The target is a DUF1330 domain-containing protein from Pseudomonadota. The site addressed by the binder, a nanobody, spans a helical surface and the adjoining loop and strand residues.

Target sequence: MKGYWIILGSAVTDTEAQQEYGRLWGPIAEQYGAKLKVLDPAALVESHTSTRALAVEFDSYAQAKACYADPAYAEAKAMALRAYRREVLIIEGDLG

Starting nanobody sequence: EVQLVESGGGLVQPGGSLRLSCAASGFTIEYYGMSWVRQAPGKGLEWIGVIFWDLDIYYNPSLKSLVTISRDNSKNTLYLQMNSLRAEDTATYYCARDLLYDSSTGRVTSGIWGQGTTVTVSS

A model of the two together, with the target as the first chain:
């Protein structure tokens, strides 16, 4: 069974914060083996506020939760929240 | 050792197309923001665009119709597709990881850079 971050997000409104998120996220993603699972661009069928959806795959549910709780991610999360509005849920499953 | 090596430059006729490659080693490209920048002879650096980890892409508005950025994670390689090339597109093209671009000033700073590949557009 895999772990996933499912992220629903708005358009980016602060591109400098988005750049800084990327700088902070890279080493964290590499450490945890986090992988983008590319979704159909039409996967977000309806939303009041979000324009995109992301699926981030981890080897396990425990790893998905550990990555989110890592103090290093807290700094990256602060940048993401400056860059756009998002909602994140963490699930266990297998999207293939 | 983090390294970026650009390739695919050369001589092309006006109106032609060219795809540049940037082979990355020492890190996994899919986790990082990857950018293209160019420098025409005797000119300053010109930011072309960036592809982020989540595949979001931003382009310099003046070049958006000319270029397409992509990556192939299985080859750990970033690409720049250029179409309808003009003599003014003659430049050395660089790829960079974690580049900072300030849209208000046009400046690029920071980042890990390759050595560049030269494109010459000439009849």
């Amino acid at each position: 069974m895999k772990g996933y971050w499912i992220i629903l997000g708005s358009a980016v409104t602060d591109t400098e914060a988005q750049q800084e998120y990327g700088r902070l996220w890279g080493p964290i993603a590499e450490q945890y083996g986090a992988k983008l699972k590319v979704l159909d661009p039409a996967a977000l069928v309806e939303s009041h506020t979000s324009t995109r959806a992301l699926a981030v795959e981890f080897d396990s549910y425990a790893q998905a939760k550990a990555c989110y709780a890592d103090p290093a991610y807290a700094e990256a999360k602060a940048m993401a929240l400056r860059a756009y509005r998002r909602e994140v849920l963490i699930i266990e499953g297998d999207l293939g | 050792e983090v390294q970026l090596v650009e390739s695919g430059g050369g001589l092309v006729q006006p109106g032609g197309s060219l795809r540049l490659s940037c082979a990355a080693s020492g890190f996994t490209i899919e986790y990082y923001g990857m950018s293209w920048v160019r420098q025409a002879p005797g000119k300053g650096l010109e930011w072309i665009g960036v592809i982020f980890w989540d595949l979001d892409i931003y382009y310099n508005p003046s070049l958006k119709s000319l270029v397409t950025i992509s990556r192939d994670n299985s080859k750990n390689t970033l690409y720049l597709q250029m179409n309808s090339l003009r003599a003014e597109d003659t430049a050395t093209y660089y790829c960079a990881r974690d580049l900072l671009y300030d849209s208000s000033t046009g400046r690029v700073t920071s980042g890990i850079w390759g050595q560049g590949t030269t494109v010459t557009v000439s009849s």

All structures and binding outcomes come from computational models of the interface, and none has been measured. Residues are numbered sequentially along each chain, not by an antibody scheme. Each candidate is compared with its parent, the best design up to that point.

The first candidate is Y32D+D102Y. In CDR1, Y32 rests on target G26, P27 and E30 and hydrogen-bonds to that glutamate, while D102 in CDR3 lies near the like charge of target E16. The pair is predicted to bind worse. The nanobody shifts, with D32 only grazing target R23, Y102 finding no steady partner, and binder W53 losing target L36 and V56. Loss of the ring at position 32 is a plausible cause, although the two substitutions are not separated.

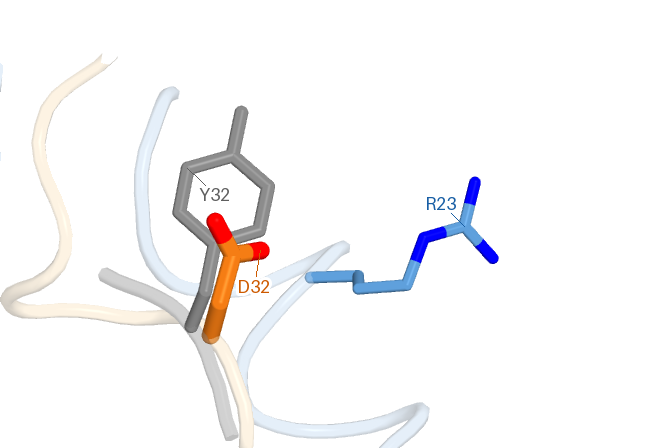
Y32D near target R23, with the old binder laid onto the new pose; the old side chain is gray, the new one orange and target residues blue. Dashes in these pictures mark polar contacts in a single prediction; the text goes by what most predictions agree on, which may be fewer bonds.

D98W replaces a CDR3 aspartate that lies against target R23. Predicted affinity is far lower, and the complex cannot be modelled with confidence. A small acidic side chain suits an arginine neighbor, so the indole probably removes a favorable charge while adding bulk that is hard to accommodate.

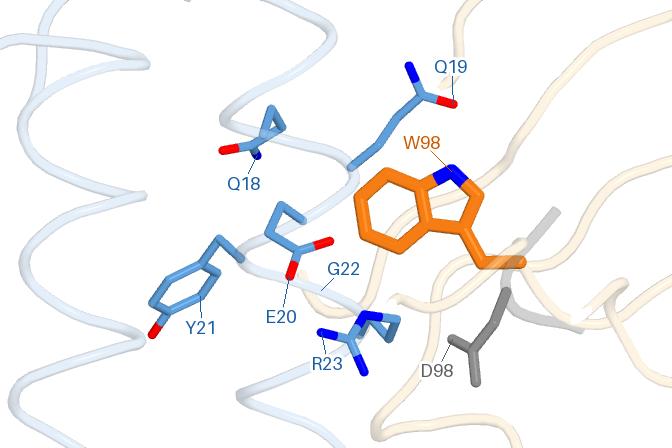
D98W laid onto the parent's pose, beside target Q18 through R23.

T28I+Y31E alters two CDR1 residues. T28 hydrogen-bonds to target E30 through backbone and side chain, and Y31 covers target G26, A29 and E30 while bonding to the backbone of A34. This candidate is predicted to bind far worse. No reliable binding geometry emerges. Placing a carboxylate beside target E30 may be repulsive, in addition to the cost of losing the tyrosine's packing, but T28I could also contribute.

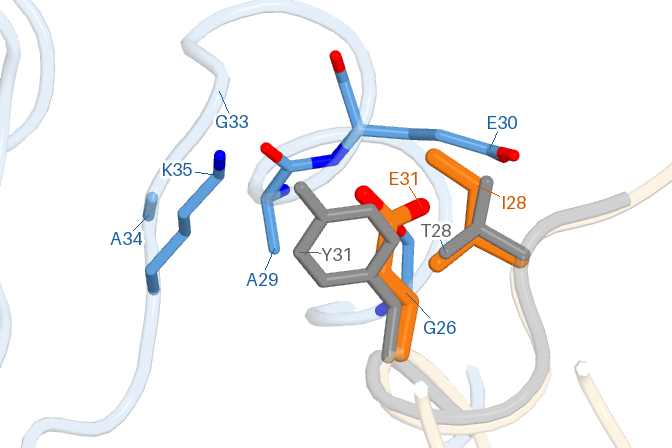
T28I+Y31E laid onto the parent's pose, with target G26, A29, E30 and G33 through K35.

D102S changes only the CDR3 aspartate that sits close to target E16. The substitution is predicted to be beneficial, and this candidate becomes the parent. S102 forms a hydrogen bond with E16. The likely explanation is that a small, neutral hydroxyl turns a repulsion between two carboxylates into a favorable polar contact.

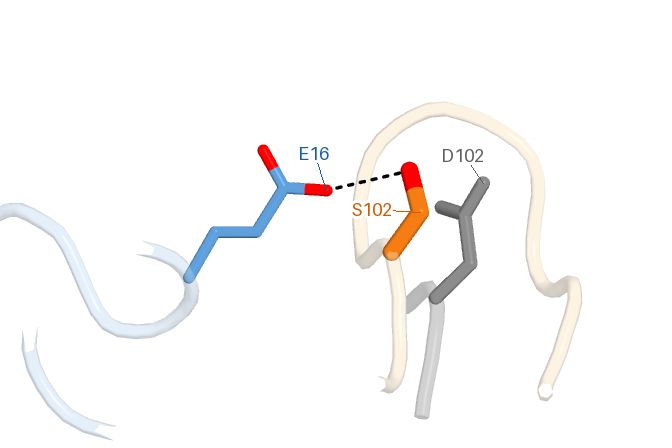
D102S beside target E16.

In T28R+D54R, arginines replace T28, which in this parent only brushes target E30, and CDR2 residue D54, which forms a salt bridge with target R52 and contacts target L54. The combination is expected to reduce affinity sharply. Its binding mode is uncertain. Charge reversal at position 54 is the likelier cause, since it would set two arginines against each other where an ion pair had been.

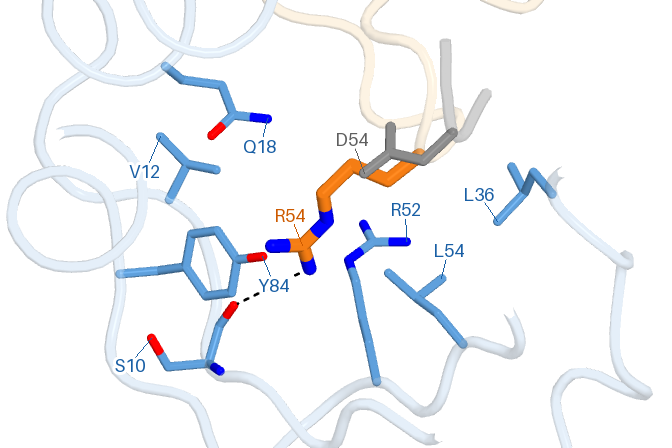
D54R among target residues including Q18, L36, R52 and L54.

W53V shrinks the CDR2 tryptophan that sits in a hydrophobic patch formed by target W25, L36 and V56. Predicted affinity falls far below the parent's. Of these three, V53 reaches only W25, and a new hydrogen bond from binder D54 to target Q18 does not compensate. Valine is suitably nonpolar but appears too short to span the patch.

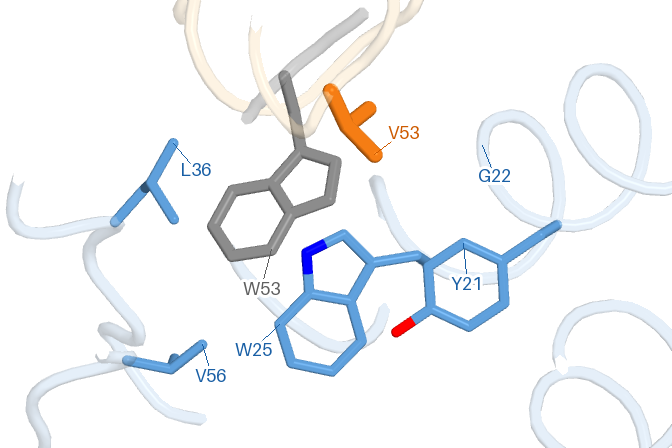
W53V with target Y21, G22, W25, L36 and V56.

W53F+V108I places a single aromatic ring at the position facing target W25, L36 and V56, and enlarges a CDR3 valine that has no stable target contact. The candidate is predicted to bind better, and both substitutions join D102S in the parent. F53 retains all three partners and adds target A34 and K35, whereas I108 still makes no lasting contact. The phenyl ring may fit against the target loop better than the broader indole, although an indirect contribution from V108I cannot be excluded.

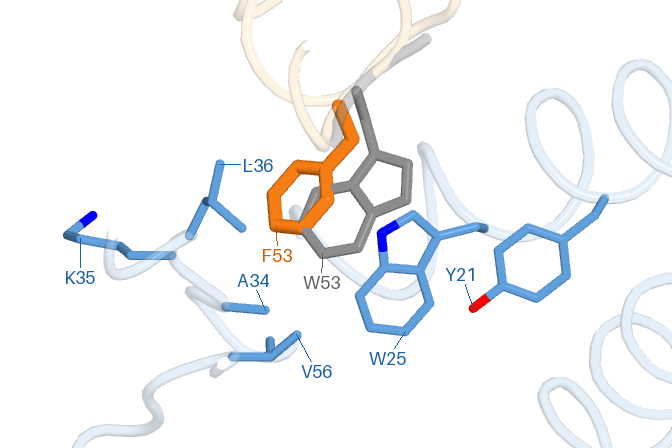
W53F with target Y21, W25, A34, K35, L36 and V56.

Y32S removes the CDR1 ring that lies over target G26 and P27 and hydrogen-bonds to target E30. The change is predicted to be strongly deleterious, and the nanobody can no longer be placed reliably. Glycine and proline offer a shallow surface well suited to a flat ring. Serine keeps a hydroxyl but probably can neither cover that surface nor reach the glutamate.

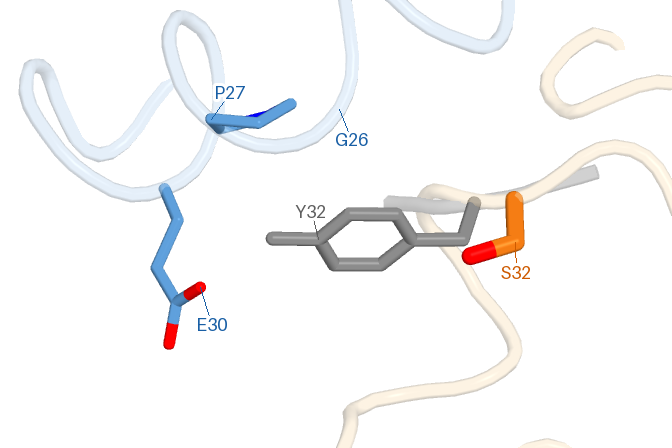
Y32S with target G26, P27 and E30.

T28K introduces a positive charge at the CDR1 position whose backbone hydrogen-bonds to target E30. Predicted affinity is essentially unchanged, so the parent keeps T28. K28 preserves the backbone bond but forms no salt bridge. A main-chain interaction needs no particular side chain, which may explain the tolerance.

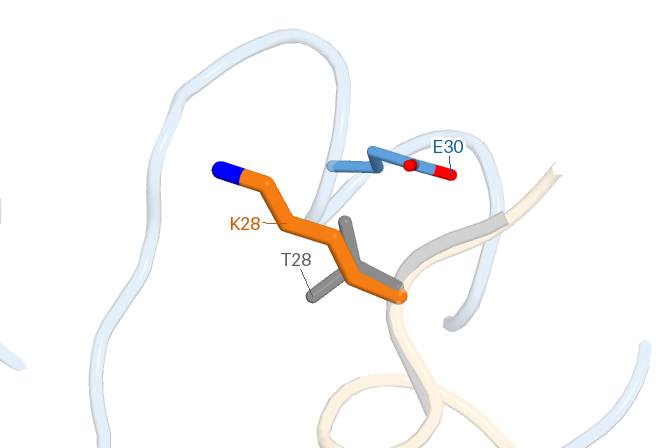
T28K beside target E30.

L55I exchanges the CDR2 leucine touching target L36 for its isomer. The result is predicted to bind far worse. I55 contacts target L54 instead, binder F53 loses target K35 and V56, and binder Y31 loses its bond to the target A34 backbone. New contacts elsewhere, including F53 with target Y21, do not offset this. Branching closer to the backbone seems to change how CDR2 seats, disturbing its neighbors even though side-chain volume is the same.

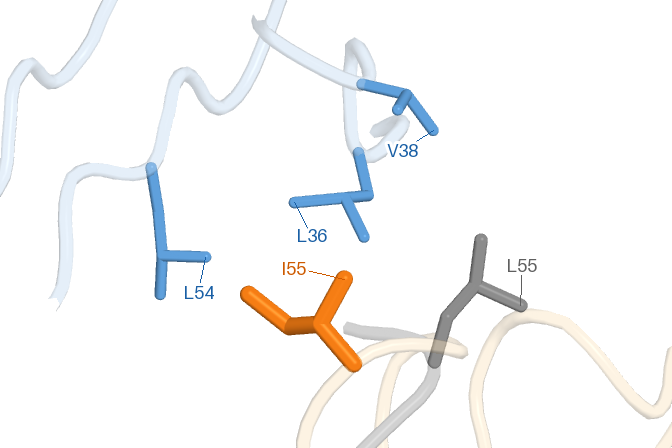
L55I with target L36, V38 and L54.

T28R+Y31L changes the threonine whose backbone bonds to target E30, together with the tyrosine that covers target G26, A29 and E30 and bonds to A34. The pair is predicted to be neutral and is not carried forward. R28 only skims target E30 and A34, while L31 keeps contact with A29 and E30. Nonpolar packing at position 31 may therefore be sufficient without the tyrosine's hydrogen bond, unless the arginine is masking a loss.

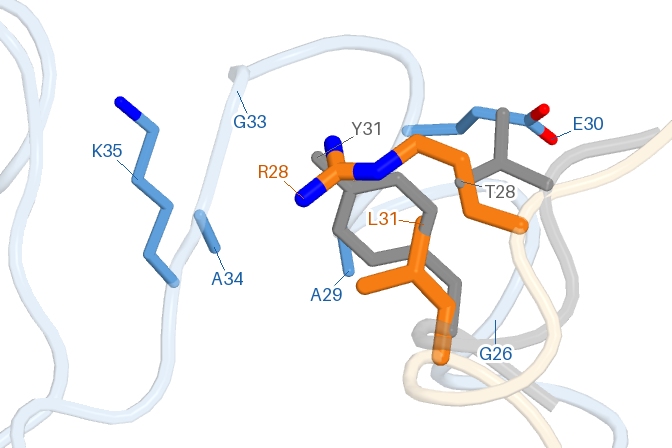
T28R+Y31L with target G26, A29, E30 and G33 through K35.

Y32L+F52H substitutes two aromatic residues. Y32 lies on target G26 and P27 and bonds to E30, and F52 in CDR2 rests against target Q18 and Q19. A large reduction in affinity is expected, and modelling gives no dependable arrangement of the complex. Leucine lacks the flat face and hydroxyl of tyrosine, and histidine is more polar than phenylalanine. Either could be responsible, though the outcome agrees with those of the other candidates lacking Y32.

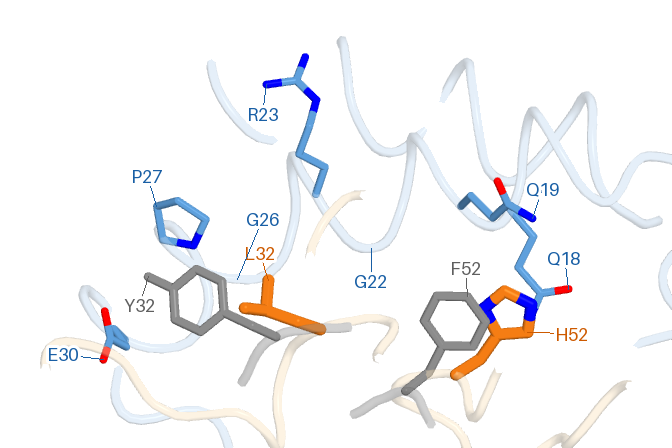
Y32L+F52H with target Q18, Q19, G22, R23, G26, P27 and E30.

T28Y puts a large aromatic side chain on the residue that bonds through its backbone to target E30. It is predicted to bind about as well as the parent, which is retained. Y28 makes only marginal contact with that glutamate. Together with T28K, this suggests that the side chain here contributes little to the interface.

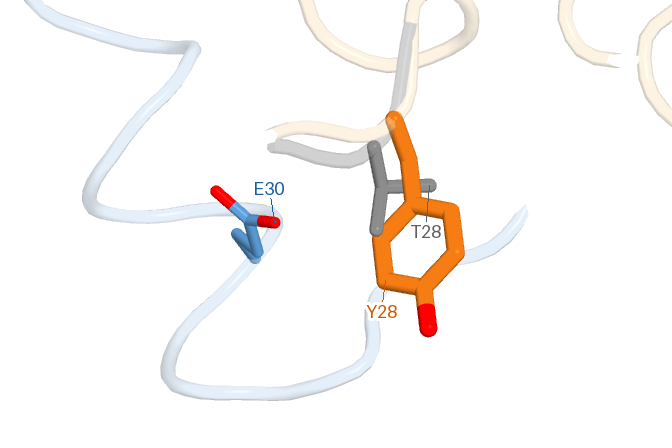
T28Y beside target E30.

Y101E replaces a CDR3 tyrosine whose backbone hydrogen-bonds to target Q19. Predicted affinity is lower. E101 keeps the same bond, so the contacts do not explain the result. One possibility is that added negative charge is unfavorable near a target helix that already carries E16 and E20; another is that the ring helps to organize CDR3.

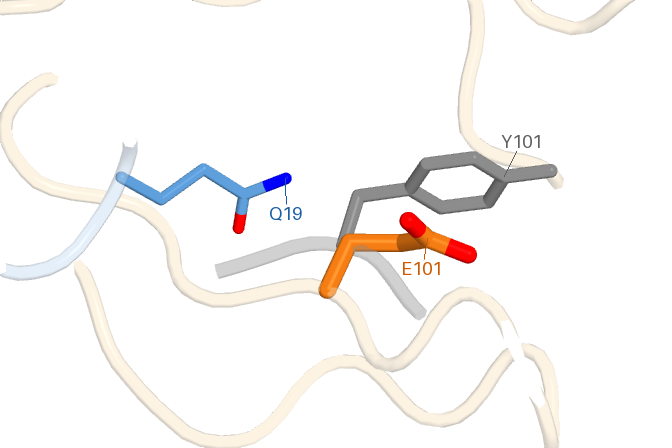
Y101E beside target Q19.

Y58L changes a CDR2 tyrosine that makes only glancing contact with target V12. The substitution is expected to enhance affinity greatly and is added to the parent. L58 packs against target T15, and nearby binder D56 trades its salt bridge with target R52 for a hydrogen bond to target Q18. The smaller aliphatic side chain may let this part of CDR2 settle against the start of the helix, so the benefit could reflect both the direct contact and the rearrangement.

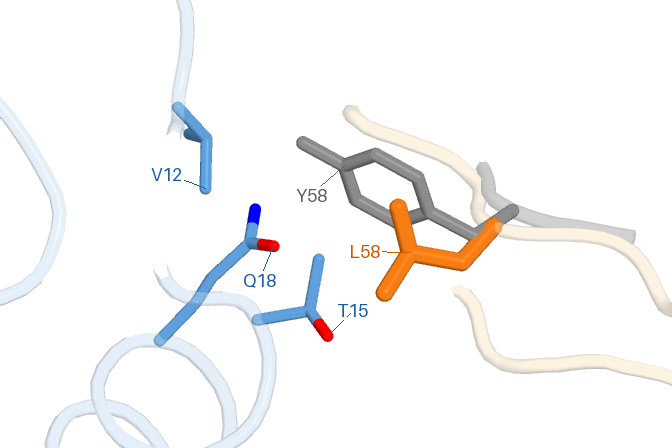
Y58L with target V12, T15 and Q18.

F53Y adds a hydroxyl to the ring that contacts target W25, A34, K35, L36 and V56. This candidate is predicted to bind far worse. Y53 packs only against target Y21 and W25, and the hydrogen bonds from binder Y31 to target A34 and from binder D56 to target Q18 both disappear. The largely nonpolar patch probably offers neither room nor a partner for the hydroxyl, displacing the ring.

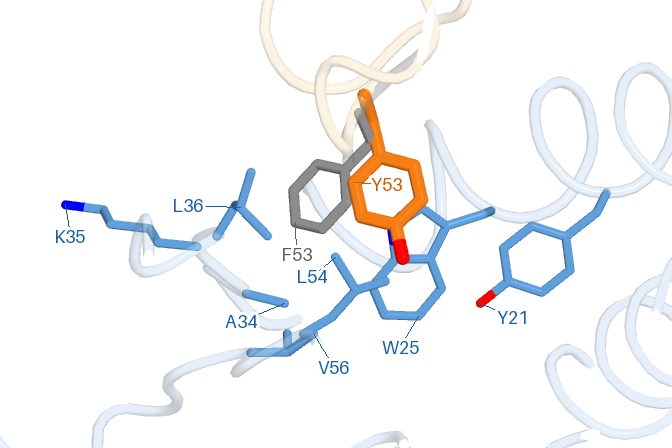
F53Y with target Y21, W25, A34, K35, L36, L54 and V56.

E30D+Y101S shortens the binder's own E30, a CDR1 residue lightly touching target K35 and L36, and replaces the tyrosine whose backbone bonds to target Q19. Predicted affinity is much lower, and the parent stands. S101 keeps the backbone bond and adds another hydrogen bond to Q19, but D30 has no persistent contact. Hydrogen bonds from binder T28 to target E30 and from binder Y31 to target A34 are lost. Loosening of CDR1, removal of the ring at position 101, or both may outweigh the new bond.

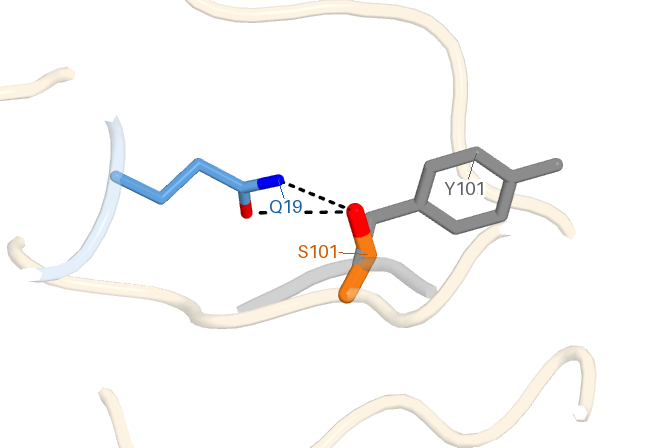
Y101S beside target Q19.

The best design of the series is W53F+Y58L+D102S+V108I. It is predicted to bind far better than the starting nanobody, and its interface is modelled with confidence.

Final nanobody sequence: EVQLVESGGGLVQPGGSLRLSCAASGFTIEYYGMSWVRQAPGKGLEWIGVIFFDLDILYNPSLKSLVTISRDNSKNTLYLQMNSLRAEDTATYYCARDLLYSSSTGRITSGIWGQGTTVTVSS

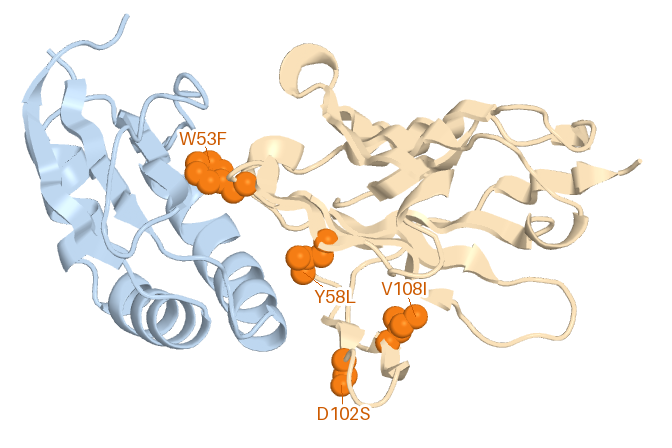
The whole final complex, with the target in pale blue, the binder in pale orange and side chains that differ from the start as orange spheres.

The predictions favor a binder whose CDR2 presents precisely shaped nonpolar side chains: phenylalanine at 53 for the patch around target W25, L36 and V56, leucine at 55 against target L36, and leucine at 58 against target T15. Along the helix, they favor keeping binder Y32 over target G26 and P27 and a side chain capable of packing at 31. Binder F52 and Y101 are also best retained, although F52 is changed only as part of a pair. The preferred polar residues complement the target's charges, with aspartates at 54 and 98 facing target R52 and R23, and serine at 102 facing target E16. Binder position 28 accepts lysine or tyrosine without predicted gain.

The changes predicted to be unfavorable are those that underfill the hydrophobic patch or add a hydroxyl at 53, move the branch point at 55, remove the ring at 32, or put a bulky residue at 98. The predictions also argue against acidic residues at binder positions 101 and 102 and, with less certainty because the substitutions are paired, against an acid at 31 or a positive charge at 54.